# Shaping a minibinder against a DUF1616 protein

The target was a DUF1616 domain-containing protein from an unclassified Chloroflexota bacterium, and the sequence used may represent just one domain of it.

Target sequence: MGERFTEFYILGPQGKAEYYPGVLMVGQEGKVILGIVNREQEETSYRVEVEIAAEKVKLKVGDEERDTVEVELAPEEKWEREVGFVPQKVGKEQKVEFLLYKGVITEPYLKLHLWVDVE

Starting binder: MKKVKIKNIDDAKFLSEEIKKGVKEFKEKRGSSPFPIAVNRDNNIYTFEFEEDGSIIITIKKV

A model of the two together, with the target as the first chain:
Amino acid sequence: MGERFTEFYILGPQGKAEYYPGVLMVGQEGKVILGIVNREQEETSYRVEVEIAAEKVKLKVGDEERDTVEVELAPEEKWEREVGFVPQKVGKEQKVEFLLYKGVITEPYLKLHLWVDVE
Amino acid sequence: MKKVKIKNIDDAKFLSEEIKKGVKEFKEKRGSSPFPIAVNRDNNIYTFEFEEDGSIIITIKKV
């Protein structure tokens, strides 16, 4: 019986750990690929939210904008999806946070971030 | 919060073999540039950053 955990990661738009968005214009979509791997050894529900400079923003997935992305994963199932975010304010070193929630837990289960300069 | 710098993920004796394998697979398939990957195990959050020299910075936060 192995350990129970979740993997959460961010990739650049080419599916590699490089070329992350670093400089964007206001209104310009930044794109990343988010990944979740369910190693909890049971079917697990996840939700993803994005904040820029500590304010919630909508996620762009395909042609849709959403407040959250919700996914249910079987044991060992991996989810990878391109996600866009649109900065609304000019400012350097804005923190783009990707918040992962598990099940009904109201606190972030995992958090990752990027830093972007917005012009 | 605690940060540990190691040359090889196998030197991280505080991590399970399953977690070490996942980190190795991520690095091999996705690249070694600095970028976040994180795992949550028993209310401990481990964040892994890969340095250009191949070393790994592990940030450990209890929740």
């Amino acid at each position: 019986m192995g350990e129970r955990f979740t993997e959460f990661y961010i990739l650049g738009p080419q599916g590699k750990a490089e070329y992350y968005p670093g400089v964007l214009m206001v209104g310009q979509e930044g794109k990343v690929i988010l990944g979740i791997v369910n190693r909890e050894q049971e079917e697990t529900s996840y939700r993803v939210e994005v904040e820029i400079a500590a304010e919630k923003v909508k996620l762009k997935v395909g042609d849709e904008e959403r407040d959250t992305v919700e996914v249910e994963l079987a044991p060992e199932e991996k989810w990878e999806r391109e996600v866009g975010f649109v900065p609304q304010k000019v400012g350097k070193e804005q923190k783009v946070e990707f918040l992962l929630y598990k099940g009904v837990i109201t606190e972030p289960y995992l958090k990752l971030h990027l830093w972007v300069d917005v012009e | 919060m605690k940060k540990v710098k190691i040359k090889n993920i196998d030197d991280a004796k505080f991590l399970s073999e399953e977690i070490k394998k996942g980190v190795k697979e991520f690095k091999e398939k996705r690249g070694s540039s600095p970028f976040p990957i994180a795992v949550n195990r028993d209310n401990n959050i481990y964040t892994f950053e890969f340095e250009e020299d191949g070393s790994i910075i592990i940030t450990i936060k209890k929740v």

The starting design was a 63-residue minibinder built from helix, strands and connecting loops. It could not be placed on the target with any confidence. Every structure and outcome here was computed, and none was measured in a laboratory. Each variant was made from the working design, meaning the best design up to that point, and compared with it. Mutations always refer to the binder.

## 1. A38Q

Introduced into this binder, A38Q was predicted to be a setback for binding. It replaced a methyl group in the second strand with a longer, polar side chain. Neither version had a reliable pose, so contacts could not explain the difference. Alanine was retained.

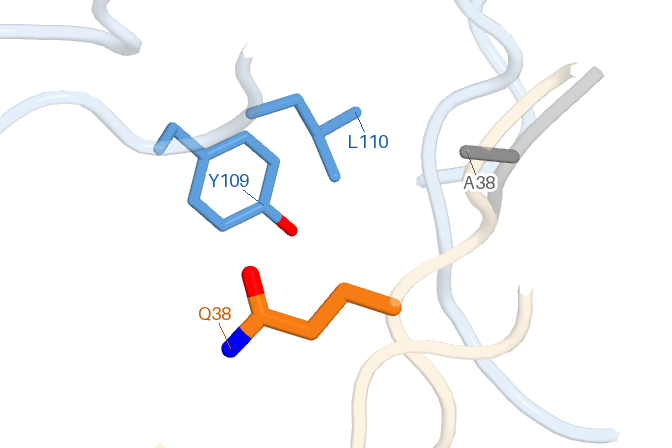
A38Q is shown near target Y109 and L110, with the old side chain in gray, the new one in orange and the target's residues in blue. Dashes in these pictures mark polar contacts in a single prediction; the text follows the consensus of the predictions, so the two can differ.

## 2. P34F + N40D

With P34F + N40D, the computed verdict for binding was impairment. The loop before the second strand traded a rigid proline for an aromatic ring, while the loop after it gained a negative charge. The placement remained uncertain, and the effects of the two mutations could not be separated. Both were dropped.

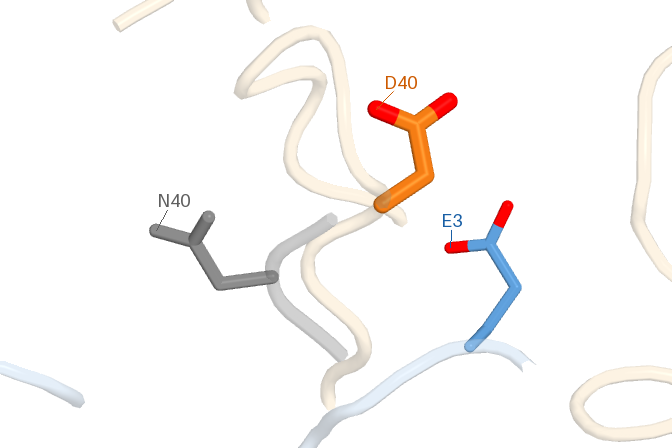
N40D is shown with target E3.

## 3. S33T

Relative to the working design, S33T seemed in the prediction to leave complex formation unaffected. Threonine kept the hydroxyl at this loop position and added a methyl group. The binder still had no settled position on the target, and serine stayed.

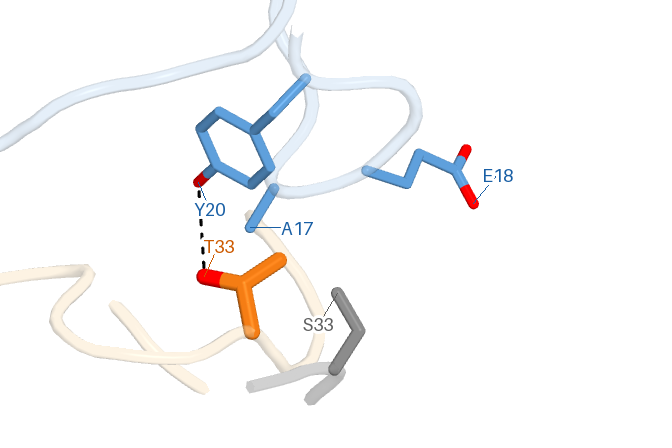
S33T is shown with target A17, E18 and Y20.

## 4. A38N + V39A

The predicted summary for A38N + V39A was a setback. Asparagine and alanine generally suit strands less well than valine does, so the pair may have weakened the second strand. Without a trustworthy pose, no contacts could support that idea. The starting sequence remained the working design.

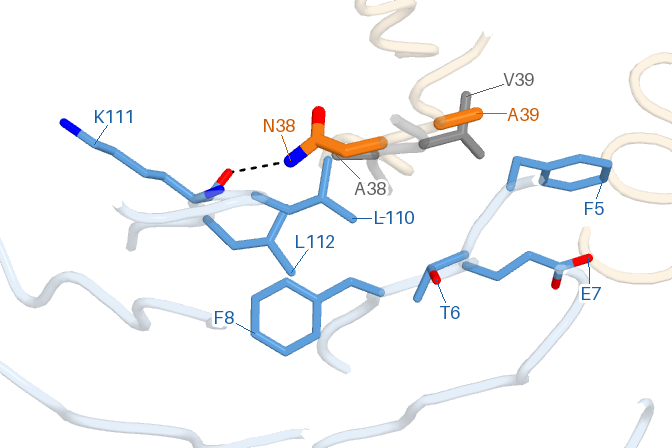
A38N + V39A is shown with target F5, T6, E7, F8, L110, K111 and L112.

## 5. G22R

Introduced into this binder, G22R was a large improvement for predicted binding. The binder now took a defined pose, with R22 reaching from the first helix to pack against target F5, E7 and R39.

Arginine favors a helix much more than glycine does, and its long side chain offers a packing surface that glycine lacks. Either property could have helped, apparently enough to outweigh the like charge of nearby target R39. G22R was carried forward.

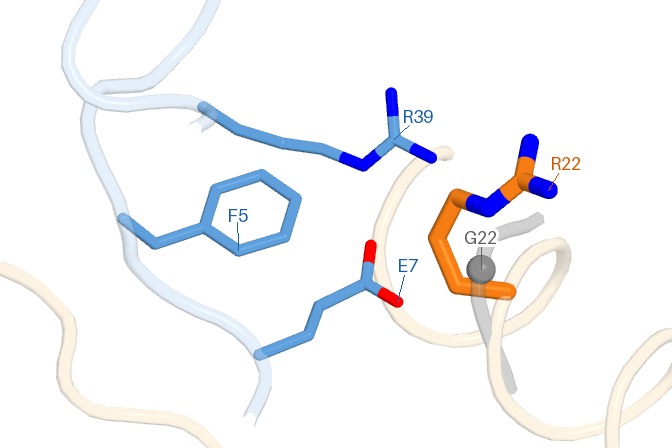
G22R is shown with target F5, E7 and R39.

## 6. S33G

When S33G was introduced, the computed verdict was improvement. Serine had rested against target A17, whereas glycine only grazed target A17 and Y20, so direct contact did not explain the gain. Glycine can adopt backbone angles that are difficult for other residues, which may have eased the turn from helix to strand. The working design now carried G22R + S33G.

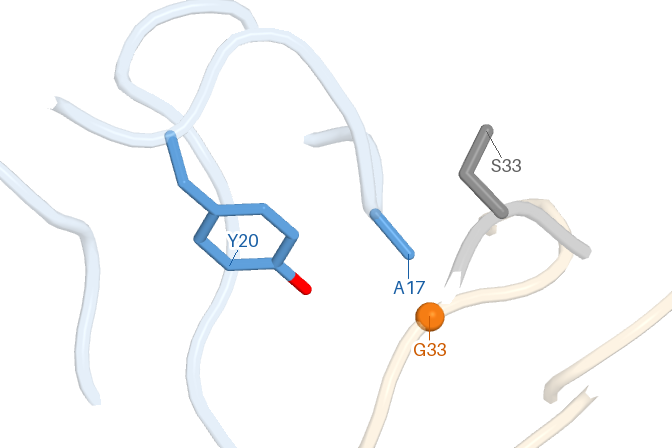
S33G is shown with target A17 and Y20.

## 7. R30M

Relative to the working design, R30M was predicted to strongly disfavor complex formation. At the end of the first helix, R30 had packed on target L11, hydrogen-bonded to the backbone of target G15 and formed a salt bridge with target E80, despite the nearby positive charge of target K78. Its own backbone had bonded to that of target A17.

Methionine preserved only the L11 packing, and the bond from the backbone of binder K29 to target K16 also disappeared. Some contacts formed elsewhere, but a nonpolar chain apparently could not replace arginine's charged, hydrogen-bonding tip. R30 stayed.

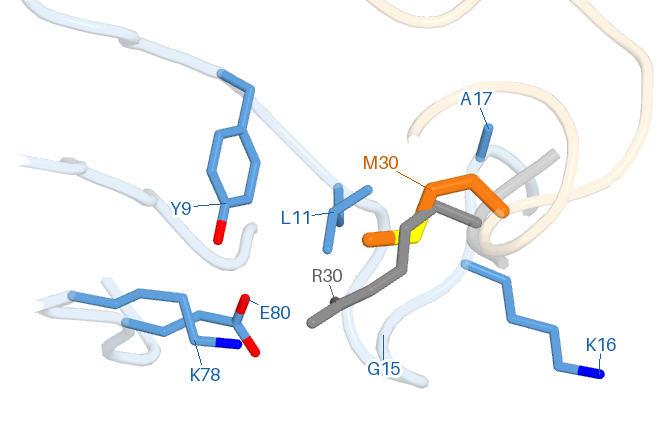
R30M is shown with target Y9, L11, G15, K16, A17, K78 and E80.

## 8. A38K

For A38K, the prediction amounted to a setback. A38 had made a backbone hydrogen bond with target T6, as neighboring strands do in a sheet, and had packed on target L110. With lysine the pose shifted: the backbone paired with target F8, and the residue bonded to the backbone of target K111 and packed on target K111 and L112.

Binder E18 and I19 meanwhile lost their packing on target F5. The longer side chain probably did not fit the original strand alignment, and it was not kept.

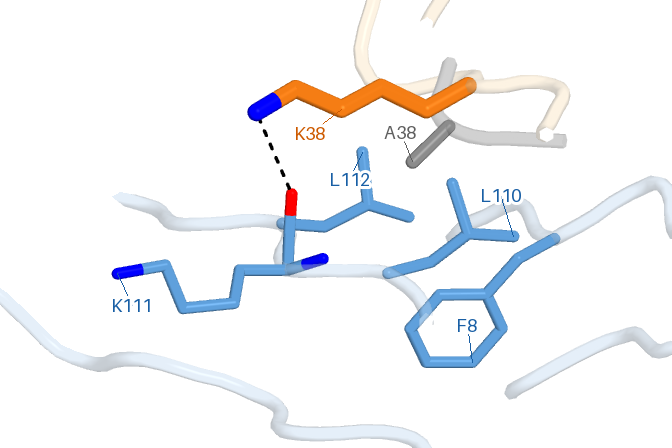
A38K is shown with target F8, L110, K111 and L112.

## 9. F26N + I37V

Introduced together, F26N + I37V were a large setback for modelled binding. F26, in the first helix, had packed on target Y9 and L11, while asparagine made a hydrogen bond to target E7 instead. I37, in the second strand, had packed on target F5 and E7, while the shorter valine held no steady contact.

Both mutations removed nonpolar surface from the interface. That likely mattered, although neither could be blamed individually. The pair was discarded.

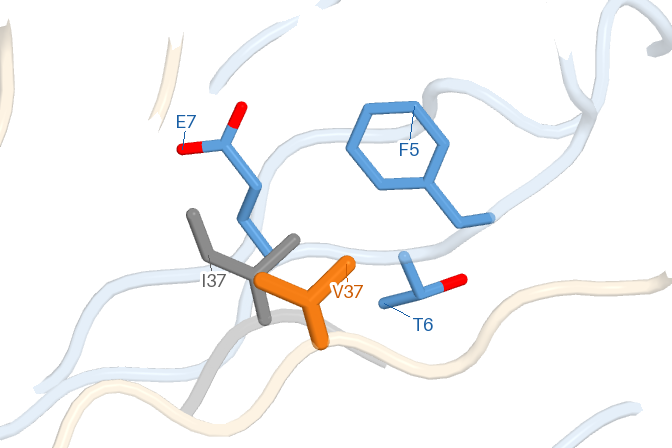
I37V is shown with target F5, T6 and E7.

## 10. F26P

With F26P, the computed verdict was severe impairment. The packing of this position on target Y9 and L11 vanished, proline merely brushed target E18, and the pose shifted. Proline also lacks the backbone NH that a helix needs, so the result could reflect a distorted helix as well as the missing ring. F26 was retained.

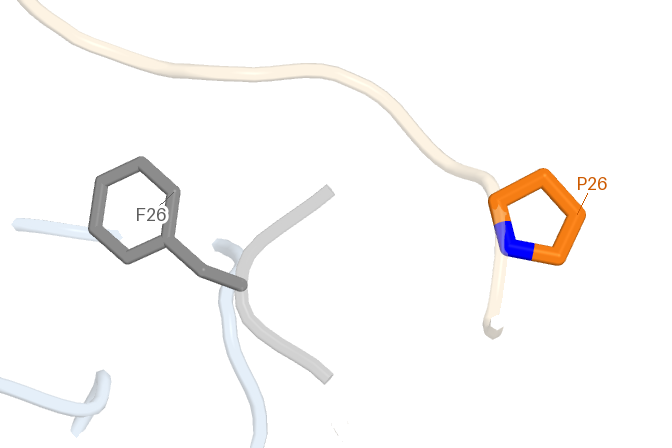
F26P is shown with no target residue close enough to be drawn.

## 11. G33D + P34N

Compared with the working design, G33D + P34N appeared in the model to strongly disfavor the complex. Both original loop residues had touched the target only lightly. D33 brought a negative charge close to target E18, and N34 just skimmed target A17 and Y20. Binder K29 lost its backbone bond to target K16, and binder P36 came away from target L112.

Charge repulsion and an altered loop shape were both plausible causes. Neither mutation was kept.

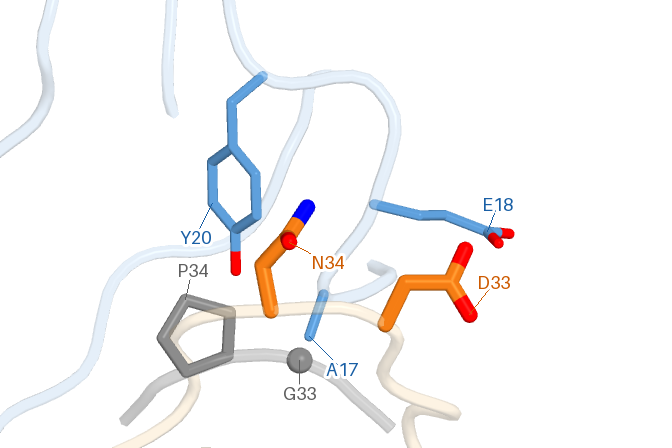
G33D + P34N is shown with target A17, E18 and Y20.

## 12. F26L + N40W

The predicted summary for F26L + N40W was a large setback. Leucine, although hydrophobic, did not reproduce the packing of F26 on target Y9 and L11, and scarcely reached target E7. N40 had made a backbone hydrogen bond with target R4, whereas tryptophan lost it and only grazed target F5 and L110.

Contacts thus suffered on both the helix and the loop after the strand, leaving each mutation's share unknown. The working design was unchanged.

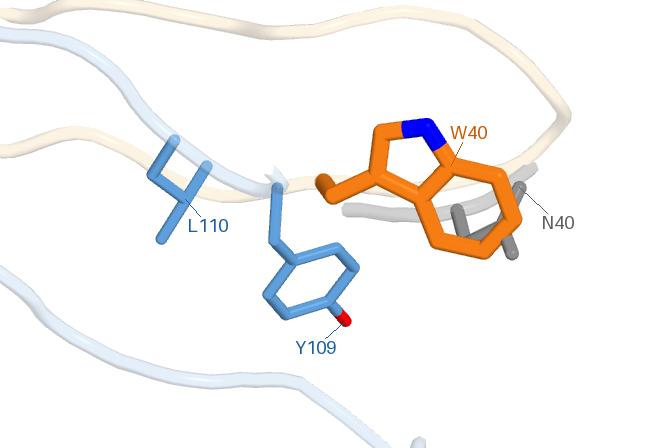
N40W is shown with target Y109 and L110.

## 13. P36I

Introduced into this binder, P36I was predicted to be a large improvement. Proline in the second strand had already made a backbone bond with target F8 and packed on target F8 and L112. Isoleucine kept these contacts and also reached target L110. Nearby, binder P34 gained a backbone bond with target I10 and packing on target I10 and L112.

Isoleucine favors strands and supplies a backbone NH, so it probably improved both the strand geometry and the hydrophobic fit. Binder R22 lost its packing on target E7, as did binder F26 on target L11, apparently at an acceptable cost. P36I joined the working design.

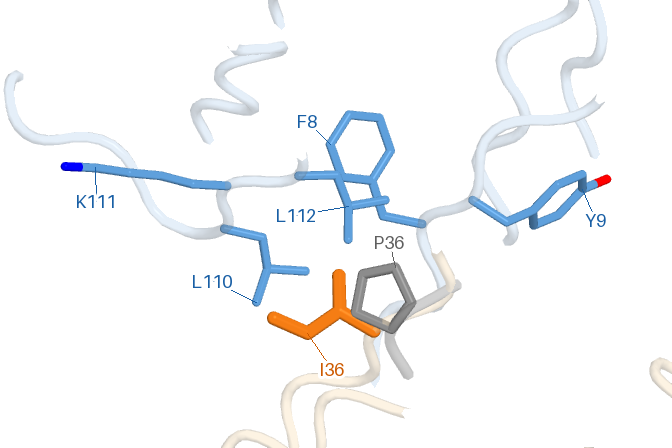
P36I is shown with target F8, Y9, L110, K111 and L112.

## 14. I37N + A38V

When I37N + A38V were introduced, the computed verdict was severe impairment. Asparagine gave up the packing of I37 on target F5 and E7. Valine packed on target L110 and L112, where alanine had met target Y109 and L110, but the backbone bond to target T6 was gone. The pose shifted, and binder P34 separated from target I10.

As with A38K, a larger residue at 38 accompanied altered strand pairing, though the polar N37 could equally have been responsible. Both mutations were dropped.

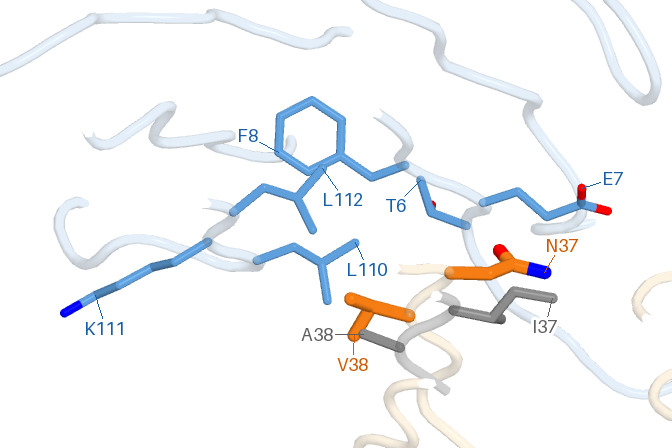
I37N + A38V is shown with target T6, E7, F8, L110, K111 and L112.

## 15. I36F

Relative to the working design, I36F was expected to disfavor complex formation. Phenylalanine lost isoleucine's backbone bond with target F8 and its packing on target F8, L110 and L112, lying only loosely by target F8, Y9 and I10. In the shifted pose, binder A38 paired with target F8 instead.

The site seemed to select for shape as well as hydrophobicity, suiting a compact branched chain better than a broad ring. I36 stayed.

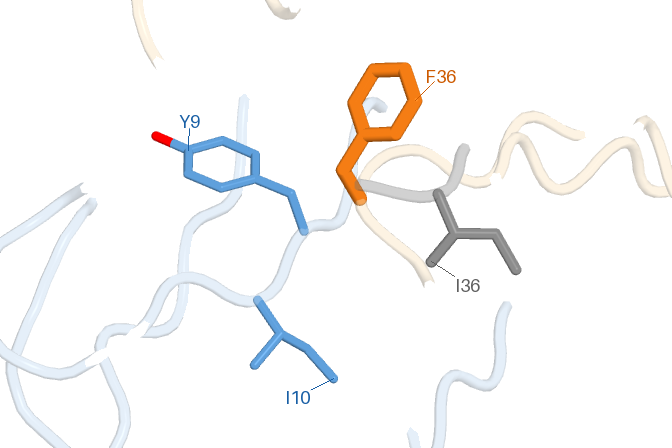
I36F is shown with target Y9 and I10.

## 16. F35Y + I45A

For F35Y + I45A, the prediction amounted to an improvement. In the second strand, tyrosine preserved the packing of F35 on target E7 and Y9 and added a hydrogen bond to E7. In the third strand, alanine gave up the packing of I45 on target Y109 and only brushed target L110.

Elsewhere, binder F26 gained packing on target L11 and A17, and binder N40 on target R4, while binder P34 lost its contacts with target I10. The new hydroxyl offered an appealing explanation, but neither mutation was tested alone. Both were carried forward.

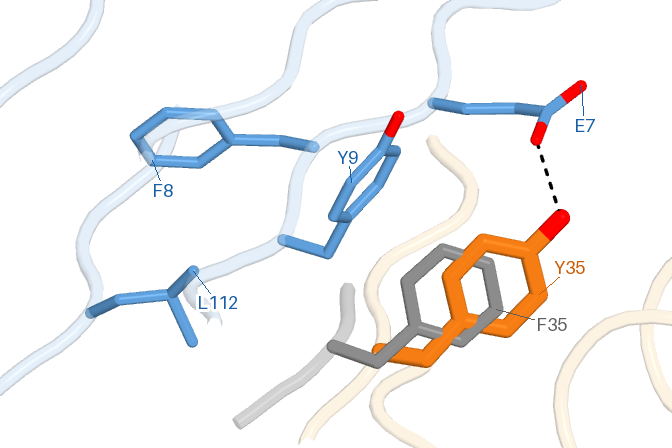
F35Y is shown with target E7, F8, Y9 and L112.

## 17. P34A

Introduced into this binder, P34A was a large setback for predicted binding. Proline had packed on target L112, whereas alanine made only glancing contact with target I10, A17 and Y20. Binder Y35 also lost its hydrogen bond and packing with target E7, and binder F26 left target A17.

The spread of these losses suggested that proline's rigid ring helped position the start of the strand. P34 was retained.

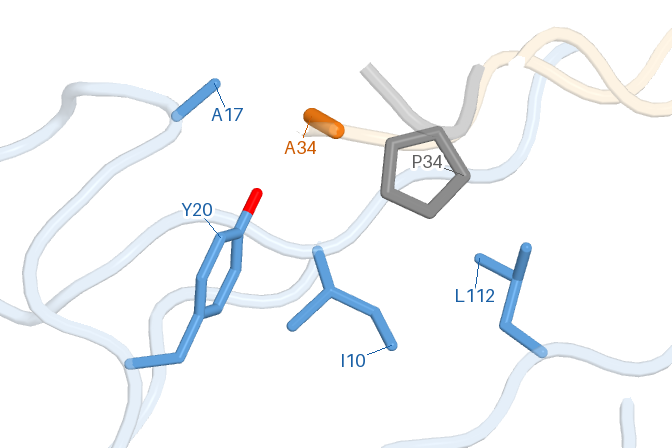
P34A is shown with target I10, A17, Y20 and L112.

## 18. G33M

With G33M, the computed verdict was severe impairment. Like glycine, methionine hardly touched target A17, so its bulk added no useful packing. Around it, binder F26 lost contact with target A17, binder K29 with target K16, and binder P34 with target L112.

Together with S33G, this suggested that glycine served the shape of the loop in the docked binder. G33 stayed.

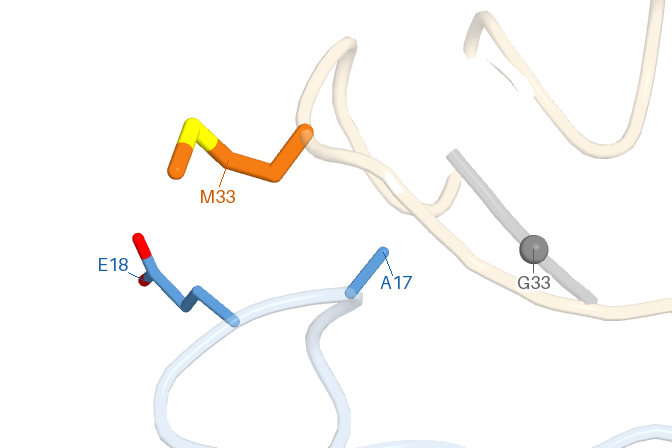
G33M is shown with target A17 and E18.

## 19. G31V + S32I

Compared with the working design, G31V + S32I was predicted to strongly disfavor the complex. Both original loop residues had lain lightly against target A17. Valine only skimmed target I10 and L11, while isoleucine packed on L11. The pose shifted, and binder R22 gained a salt bridge with target E7.

However, the hydrogen bonds of binder R30 to target G15 and binder K29 to target K16 were lost. Branched residues may have been too restrictive for this turn, though their separate effects were unknown. The pair was not adopted.

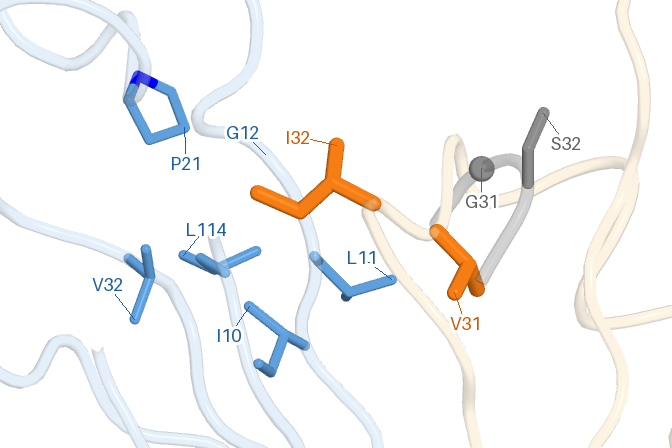
G31V + S32I is shown with target I10, L11, G12, P21, V32 and L114.

## The final design

The best design overall was variant 16, carrying G22R + S33G + F35Y + P36I + I45A. It had a confidently modelled interface and was predicted to bind far better than the starting design.

Final binder: MKKVKIKNIDDAKFLSEEIKKRVKEFKEKRGSGPYIIAVNRDNNAYTFEFEEDGSIIITIKKV

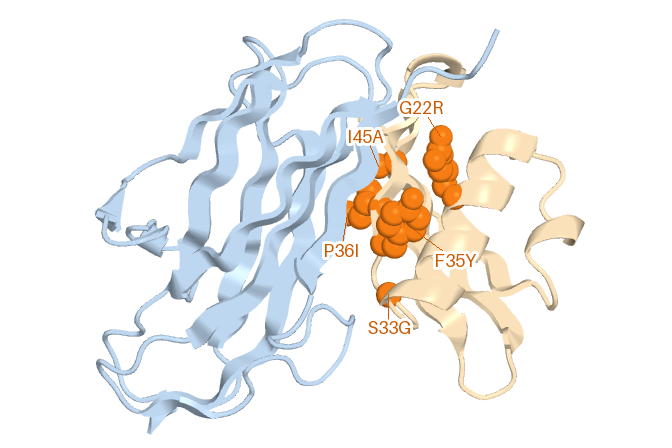
The whole final complex is shown with the target in pale blue, the binder in pale orange and the side chains that differ from the start as orange spheres.

## What this target wants from a binder

The predictions favored a binder strand laid along the edge of the target's sheet, with backbone bonds from binder I36 to target F8, A38 to target T6, and N40 to target R4. Position 36 was best served by a branched hydrophobic side chain against target F8, L110 and L112. Position 38 favored small alanine, since every variant that enlarged it fared worse. Binder I37 covered target F5, and Y35 combined ring packing with a hydrogen bond to target E7, although the evidence for these two came from paired mutations.

On the helix, the predictions favored arginine at 22 against target F5, and phenylalanine at 26 against target Y9, L11 and A17. Position 30 called for arginine, which could pack on target L11 while bonding to target G15 and E80. The connecting loop did best with flexible G33 followed by rigid P34.

The changes to avoid, on this computed evidence, were bulky residues in that loop, proline at 26 or 36, an aromatic ring at 36, and loss of the charged group at 30. New local contacts were a poor trade when they came with disrupted strand pairing or loosened the end of the helix from the target.